# Antibody Fv mutations against the B5 domain of phenylalanine–tRNA ligase

The target was the B5 domain of the phenylalanine–tRNA ligase beta subunit from Mycoplasma mycoides subsp. mycoides SC.

Target sequence: KNKQSLEIKLNEINDLLGTNLTIKQIKSLFKHLDFKITNKDDLLDFQIDQNRIDITSKNDLCEEVARLYSYDKIDE

Starting Fv, numbered sequentially along each chain: VH: QVQLQQSGPEDVKPGASVKISCKASGYSITTSGLIYNWVKQSPGKGLEWLAHIWPSGMTRYNPSLKSRATLTVDKSSSTVYLELRSLTSEDSSVYYCARSDIKKTGFALDYWGQGTTVTVSS VL: DIVMTQTPSSLPVSLGDQASISCRSSQSLLASNGKNYLEWYLQKPGQSPKLLIYKASNRFSGVPDRFSGSGSGTDFTLKISRVEAEDLGIYYCFQDTQYPFTFGAGTKLELK

Predicted structure:
């Protein structure tokens, strides 16, 4: 059972995606998912959905953000 | 025009390593949101997704590779590499590089290289 | 791993026919955001695969409108309204919902 929490800075996400997303926008990407996102300044803390045993590192989390971001850009 | 040009065919012996290149042209390989994938096609068989790499160097591998593969990016030459180690006859296949554009089509494989034939003969 | 099952394995047609190819997944491809991460590729003889359809129903740039994708969850269909000679080859479905990403075994579209 995965009860992991992962920290990541806003610029780590934006550097990967080549974007200028705000923390509000990142939280919005996850609004329908069982992730809890809190922040202090630009440091985000993600409480990972317990069923997502595949997300165990920053890299895994970044790929999830990328997936959700790409989906929003290609909405019907 | 987006193009992916792969290195030529490889004839190697069991136990050897091979390093296949995939050179991007028509755009910067470091464009954010682009992901480079490798796909294997065995003779007379289907396709198997092997791995992908982001321009940052971040990677993900299919467990079927059993840690025998390494992907790298050389930004100065706009080239992505697949190194396969400890080759057996089961590795004899055509290997494709393929691109994903996370900002447009997601993880779909939108443009493919021409393929590189690897033959492992005992 | 998600297993992708394509039917039929071979589909003989005459030019101008409508063709329909099925792809079923062992697990739902419907993401929590309501979208299906399924693609269709065509590999013509002697060529690399080419992307036709992404996210179940979106035609990739340059793909003729005689190609359409549909389906959700575990059942997906690719239709070709009027088969042309350039459409002959092997069609693969592909899921990118869950690692490792996986392909179906292919459906060969060939002349009778």
């Amino acid at each position: 059972k995965n009860k992991q929490s992962l920290e990541i800075k806003l610029n780590e996400i934006n550097d990967l995606l080549g974007t200028n997303l705000t923390i509000k926008q990142i939280k919005s990407l996850f609004k329908h998912l069982d992730f809890k996102i809190t922040n202090k300044d630009d440091l985000l803390d993600f409480q990972i959905d317990q069923n997502r045993i595949d997300i165990t590192s920053k890299n895994d989390l970044c790929e999830e953000v990328a997936r959700l971001y790409s989906y929003d850009k290609i909405d019907e | 025009q987006v193009q992916l040009q792969q290195s030529g065919p490889e004839d190697v012996k069991p136990g050897a390593s091979v390093k296949i290149s995939c050179k991007a042209s028509g755009y910067s390989i470091t464009t954010s949101g682009l992901i480079y994938n490798w796909v294997k096609q065995s003779p007379g068989k289907g396709l198997e997704w092997l791995a992908h790499i982001w321009p940052s160097g971040m990677t993900r591998y299919n467990p079927s590779l059993k840690s025998r593969a390494t992907l790298t990016v050389d930004k100065s030459s706009s080239t992505v590499y697949l190194e396969l180690r400890s080759l057996t006859s089961e590795d004899s296949s055509v290997y494709y590089c393929a691109r994903s554009d996370i900002k447009k089509t997601g993880f779909a494989l939108d443009y493919w290289g021409q393929g590189t034939t690897v033959t492992v003969s005992s | 791993d998600i297993v992708m099952t394509q039917t039929p394995s071979s589909l003989p047609v005459s030019l101008g026919d409508q063709a329909s190819i099925s792809c079923r997944s062992s697990q739902s491809l419907l993401a929590s955001n309501g979208k299906n991460y399924l693609e269709w590729y065509l590999q013509k003889p002697g060529q690399s695969p080419k992307l036709l359809i992404y996210k179940a129903s979106n035609r990739f740039s340059g793909v003729p409108d005689r190609f359409s994708g549909s389906g959700s969850g575990t059942d997906f269909t690719l239709k070709i309204s009027r088969v042309e000679a350039e459409d002959l080859g092997i069609y693969y479905c592909f899921q990118d919902t869950q690692y490792p990403f996986t392909f179906g075994a292919g459906t060969k579209l060939e002349l009778k």

All structures and effects described here were computed, and none was confirmed by experiment.

## Light Y37R

The first candidate used the starting design as its template and carried light Y37R, in CDR-L1. The original tyrosine packed against target R67 and Y71.

The modelled interface deteriorated, and the template was kept. The candidate could not be placed reliably on the target, so its contacts were unknown. Arginine would remove a ring from this site and bring a positive charge close to target R67, and either could have been unfavorable.

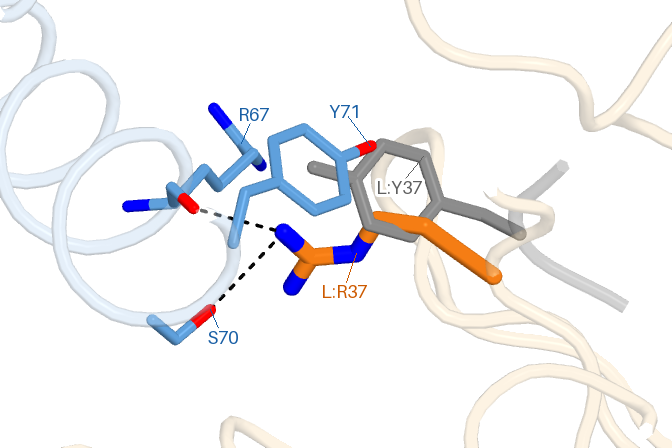
Light Y37R is shown with target R67, S70 and Y71, with the old side chain gray, the new one orange and target residues blue, as in all close-ups. The close-ups each come from a single predicted structure, whose polar contacts are dashed; a bond that most other predictions lack is treated as absent in the text.

## Heavy R60I

In CDR-H2, heavy R60I replaced an arginine that formed salt bridges with target D60 and E63.

With isoleucine there, the modelled interface deteriorated and the mutation was dropped. No dependable binding geometry emerged. A short, nonpolar side chain cannot pair with carboxylates, so the loss of charge complementarity was the likely cause.

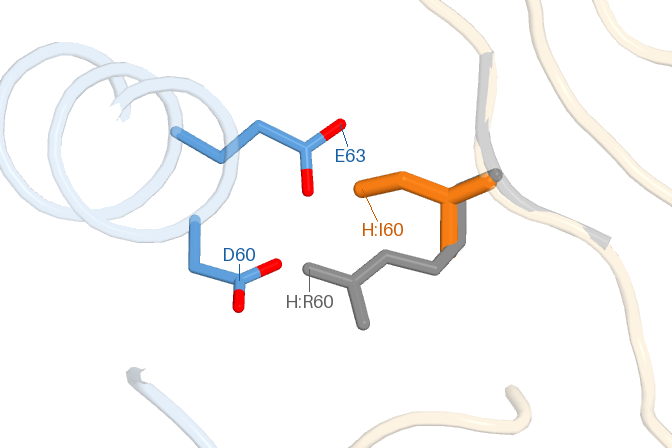
Heavy R60I, superimposed on the template's pose, is shown with target D60 and E63.

## Heavy W54M

Heavy W54M, also in CDR-H2, changed a tryptophan that lay against target L16, E63 and A66 and hydrogen-bonded to E63.

The result was a deterioration of the modelled interface, leaving the template in place. The arrangement of the complex was uncertain. Methionine is hydrophobic but lacks both the broad face of the indole and its hydrogen-bond donor, and this site probably benefited from one or both.

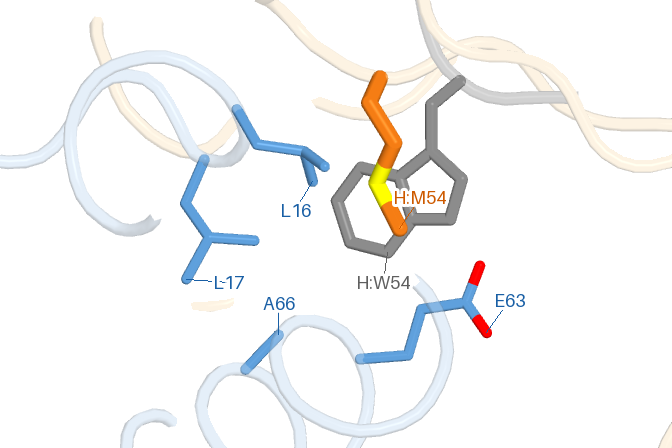
Heavy W54M is shown with target L16, L17, E63 and A66.

## Heavy K104H

The next candidate carried heavy K104H, in CDR-H3, where the lysine only grazed target I74.

The modelled interface was essentially unchanged, and the lysine was retained. Histidine made similarly faint contact with target S70 and I74. Neither side chain engaged the target closely, which may explain why the exchange mattered little.

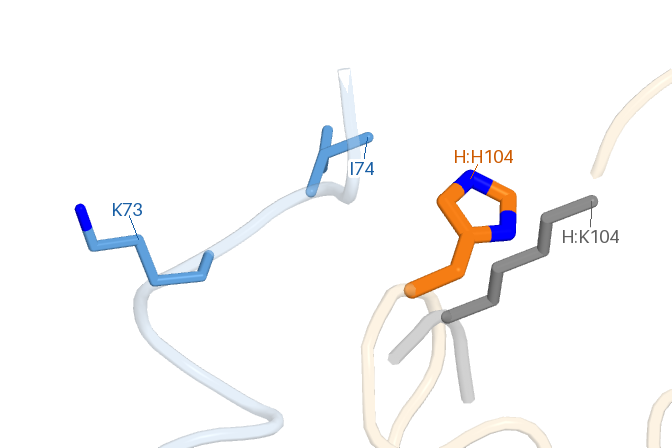
Heavy K104H is shown with target K73 and I74.

## Light Y37H

Light Y37H put histidine in place of the CDR-L1 tyrosine that rested on target R67 and Y71.

This candidate left the modelled interface about as it was and was not adopted. Histidine still packed against target R67 but no longer against Y71, while heavy S32 gained a hydrogen bond to the backbone of target G18. Compared with the arginine tried earlier, the result suggested that a flat, largely neutral ring suited the position, even a smaller one.

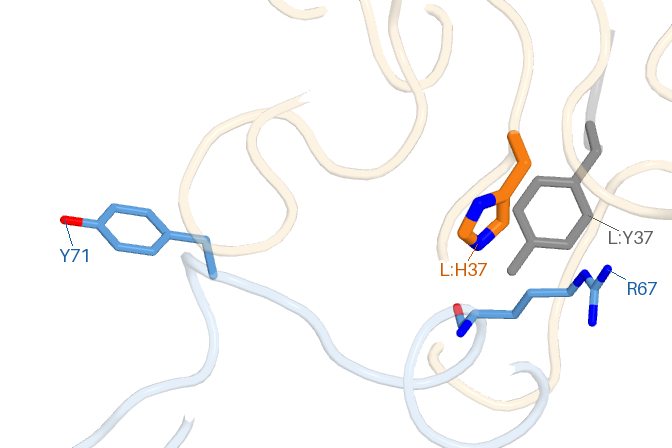
Light Y37H is shown with target R67 and Y71.

## Heavy K104L

Heavy K104L substituted leucine for the CDR-H3 lysine at the edge of target I74.

No appreciable change in the modelled interface followed, and the template stood. Leucine packed against target Y71, but light K35 lost its own packing on that residue, so one contact may simply have replaced another. With lysine, histidine and leucine performing alike, the position appeared permissive.

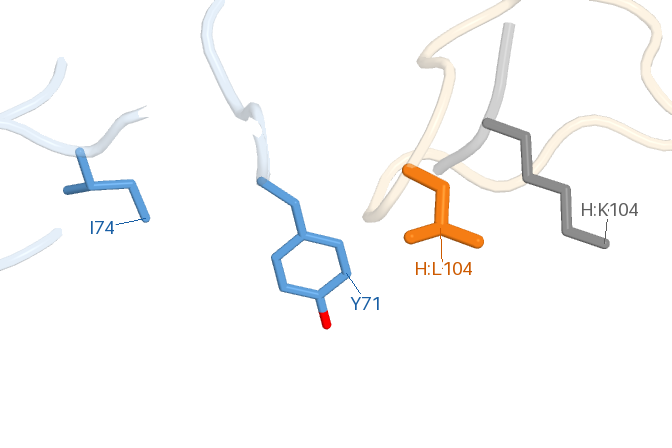
Heavy K104L is shown with target Y71 and I74.

## Heavy G33E

In CDR-H1, heavy G33E added an acidic side chain to a glycine that lightly touched target L16 and L17.

The modelled interface deteriorated, so the glycine stayed. The prediction did not settle on a trustworthy pose. Glutamate may have crowded a close approach between the two backbones or placed a charge against the leucines. The loop may also have needed a conformation that glycine adopts more easily.

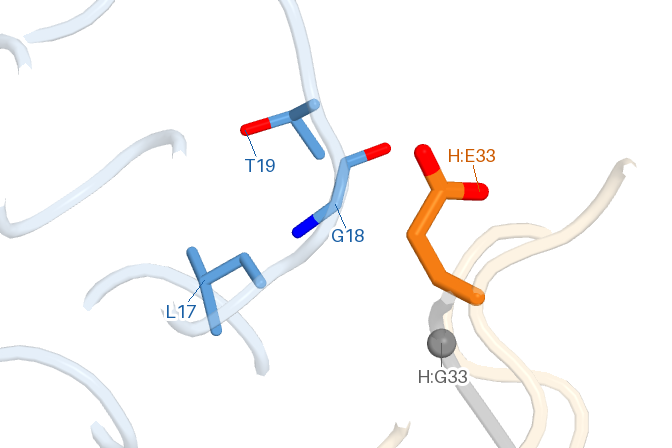
Heavy G33E is shown with target L17, G18 and T19.

## Heavy I102N

Heavy I102N introduced a polar residue into CDR-H3, replacing an isoleucine that packed against target A66.

The modelled interface held steady, and the mutation was not carried forward. Asparagine kept the packing on A66 and added a hydrogen bond to its backbone. Heavy S32 bonded to the backbone of target G18, and heavy S56 packed on target L16 and bonded to its backbone, whereas heavy W54 lost its packing on L16. The added hydrogen bonds brought no net benefit, perhaps because burying polar groups costs them their bonds to water.

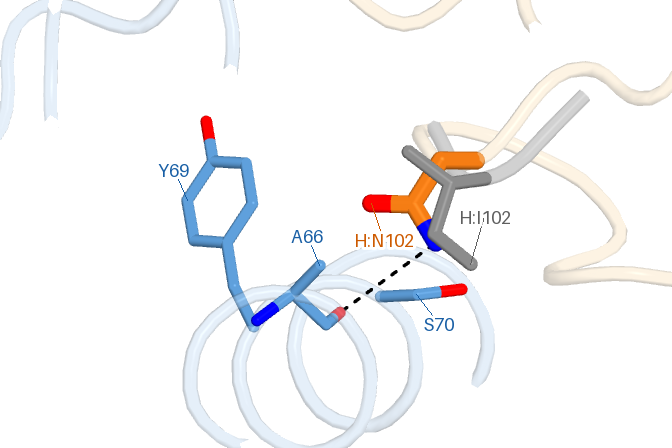
Heavy I102N is shown with target A66, Y69 and S70.

## Heavy S32G

Heavy S32G removed the side chain of a CDR-H1 serine in marginal contact with target L16, L17 and G18.

Here the modelled interface improved, and the candidate became the template. Glycine remained in light contact with target L17 and G18 and formed no new interaction. Its small size or backbone freedom may have let the loop settle more comfortably against the target.

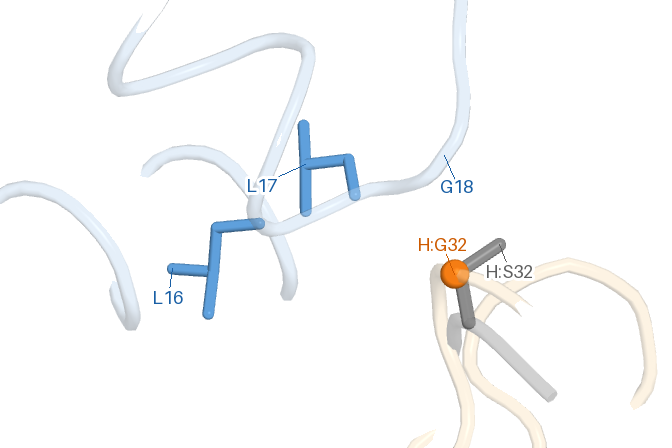
Heavy S32G is shown with target L16, L17 and G18.

## Heavy K103Y

On the new template, heavy K103Y replaced a CDR-H3 lysine that hydrogen-bonded to the backbone of target G18 and packed against target Y69.

The modelled interface deteriorated sharply, and the candidate was discarded. Its position on the target could not be established. Lysine can lay its flexible chain along an aromatic ring while its amino group reaches a backbone carbonyl, and the bulkier, stiffer tyrosine probably could not fit the same space.

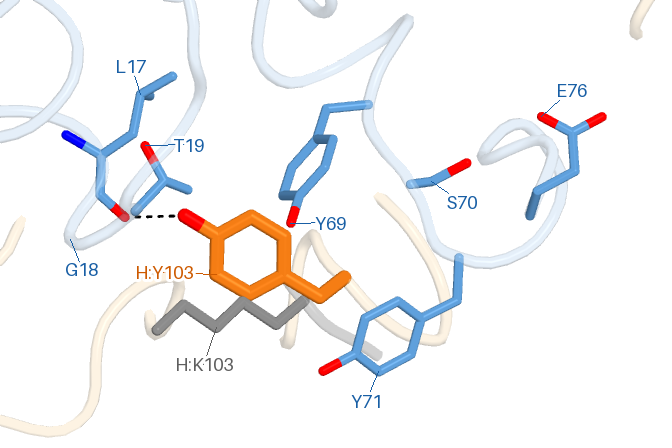
Heavy K103Y is shown with target L17, G18, T19, Y69, S70, Y71 and E76.

## Light A56V

Light A56V enlarged a CDR-L2 alanine that had no persistent contact with the target.

An improvement in the modelled interface followed, and the valine joined heavy S32G in the template. It made no stable target contact either, so the contacts did not explain the gain. An indirect effect on the loop carrying light K55, which lay against target Y71 in the starting design, was one possibility.

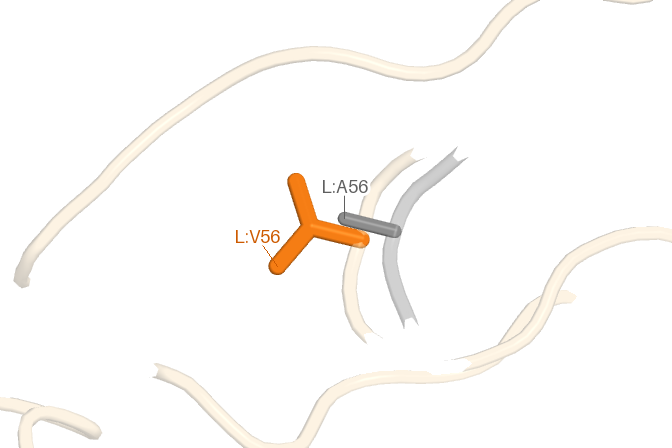
Light A56V is shown, with no target residue near enough to be drawn.

## Heavy G32T

Heavy G32T placed threonine at the recently introduced CDR-H1 glycine, which brushed target L17 and G18.

Relative to the template, the modelled interface deteriorated, and glycine was kept. Threonine nevertheless packed against target G18 and hydrogen-bonded to its backbone, and heavy M58 gained packing on target C62. Since glycine outperformed both serine and threonine, space or flexibility seemed more valuable here than a side-chain hydrogen bond.

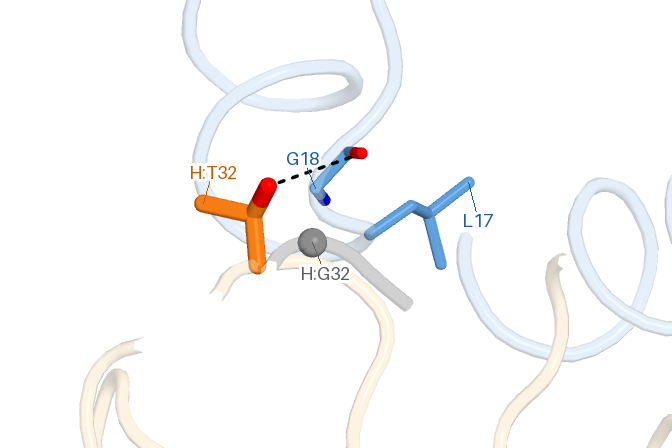
Heavy G32T is shown with target L17 and G18.

## Light F101R

In CDR-L3, light F101R exchanged a phenylalanine with no lasting target contact for arginine.

The modelled interface improved, and this mutation was added to the template. The arginine made no steady contact itself, but the surrounding interactions shifted. Light D96 formed a salt bridge with target R67, light Y99 hydrogen-bonded to R67, and light N33 packed against target L33. Light Y37 lost a hydrogen bond to the R67 backbone, and light Y99 lost its packing on target E63. The gain plausibly came from better engagement of the R67 side chain by neighboring residues.

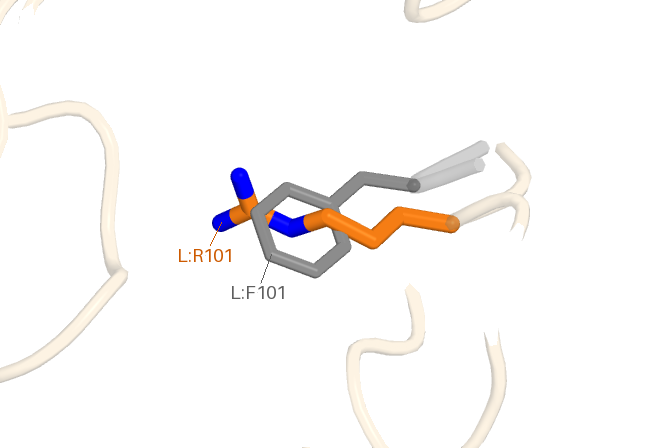
Light F101R is shown, with no target residue within drawing range.

## Heavy T59S

Heavy T59S removed a methyl group from a CDR-H2 threonine that did not consistently touch the target.

The modelled interface neither improved nor deteriorated noticeably, so threonine remained. Serine also lacked steady target contact. Elsewhere, heavy M58 gained packing on target C62, and light R101 came near the like charge of target R67. Light S32 lost a hydrogen bond to target R52, light K55 lost one to the backbone of target S70, and light N33 no longer packed on target L33. These shifts were apparently minor or offsetting.

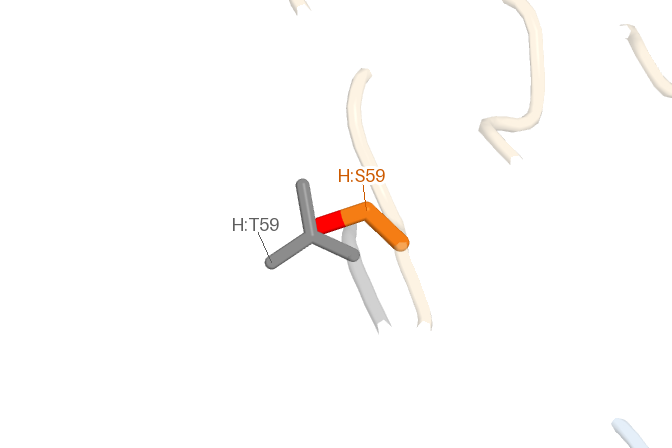
Heavy T59S is shown, with no target residue close enough to appear.

## Heavy D101N

Heavy D101N neutralized a CDR-H3 aspartate that had no stable contact with the target.

This mutation improved the modelled interface and was retained. Asparagine formed no steady contact, but the adjacent heavy I102 gained packing on target S70. Heavy S56 bonded to the backbone of target L16, and heavy M58 packed on target C62. The hydrogen bonds from heavy K103 to target G18 and from light N36 to target Y71 disappeared, as did the packing of light N33 on target L33. Removing the charge may have repositioned CDR-H3 or suited the acidic target surface, although the mixed contact changes identified no single cause.

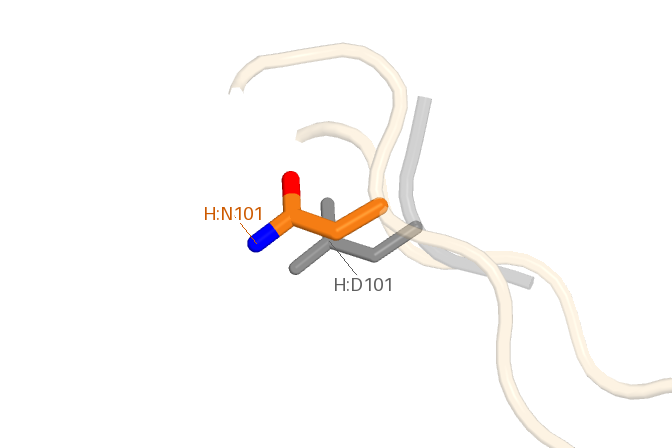
Heavy D101N is shown, with no target residue in the immediate vicinity.

## The final design and the target's preferences

The best design combined heavy S32G and D101N with light A56V and F101R. Its modelled interface was greatly improved over the start and was predicted with confidence.

Final Fv: VH: QVQLQQSGPEDVKPGASVKISCKASGYSITTGGLIYNWVKQSPGKGLEWLAHIWPSGMTRYNPSLKSRATLTVDKSSSTVYLELRSLTSEDSSVYYCARSNIKKTGFALDYWGQGTTVTVSS VL: DIVMTQTPSSLPVSLGDQASISCRSSQSLLASNGKNYLEWYLQKPGQSPKLLIYKVSNRFSGVPDRFSGSGSGTDFTLKISRVEAEDLGIYYCFQDTQYPRTFGAGTKLELK

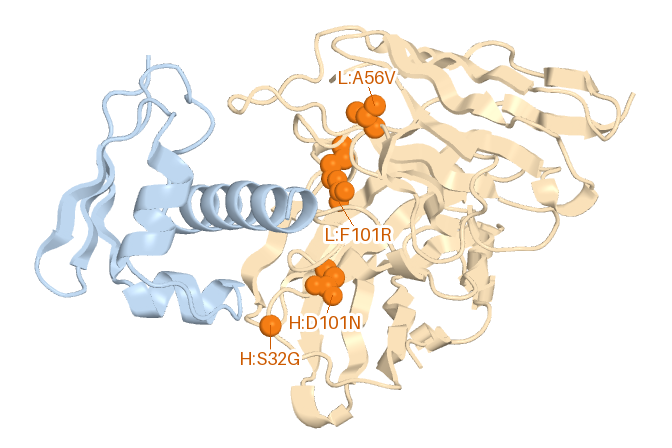
The whole final complex is shown with the target pale blue, the binder pale orange and the side chains that differ from the start as orange spheres.

The predictions favored a basic residue at heavy R60, opposite target D60 and E63, and a large aromatic hydrogen-bond donor at heavy W54, which finally packed on target L17 and A66. Heavy H52 and light Y99 also bonded to target E63, while heavy S56 and M58 covered target L16. Glycine was preferred at heavy positions 32 and 33, with G33 bonding backbone to backbone with target L17. Against target Y69, the flexible heavy K103 was strongly favored over tyrosine.

Target R67 was held by light D96, light Y99 and heavy F107, despite the nearby positive charge of light R101. Target Y71, I74 and D75 were engaged by light K35, Y37, Y54 and K55, with the last forming a salt bridge to D75. Of these positions only light 37 was varied, and it favored a ring over arginine. Heavy positions 59, 102 and 104 tolerated the substitutions tried.

Overall, the predictions favored preserving the charged and aromatic anchors, avoiding added bulk beside target L16–G18, and judging mutations by more than their new hydrogen bonds. The gains came from residues with little or no direct target contact, probably by adjusting how the existing anchors were presented.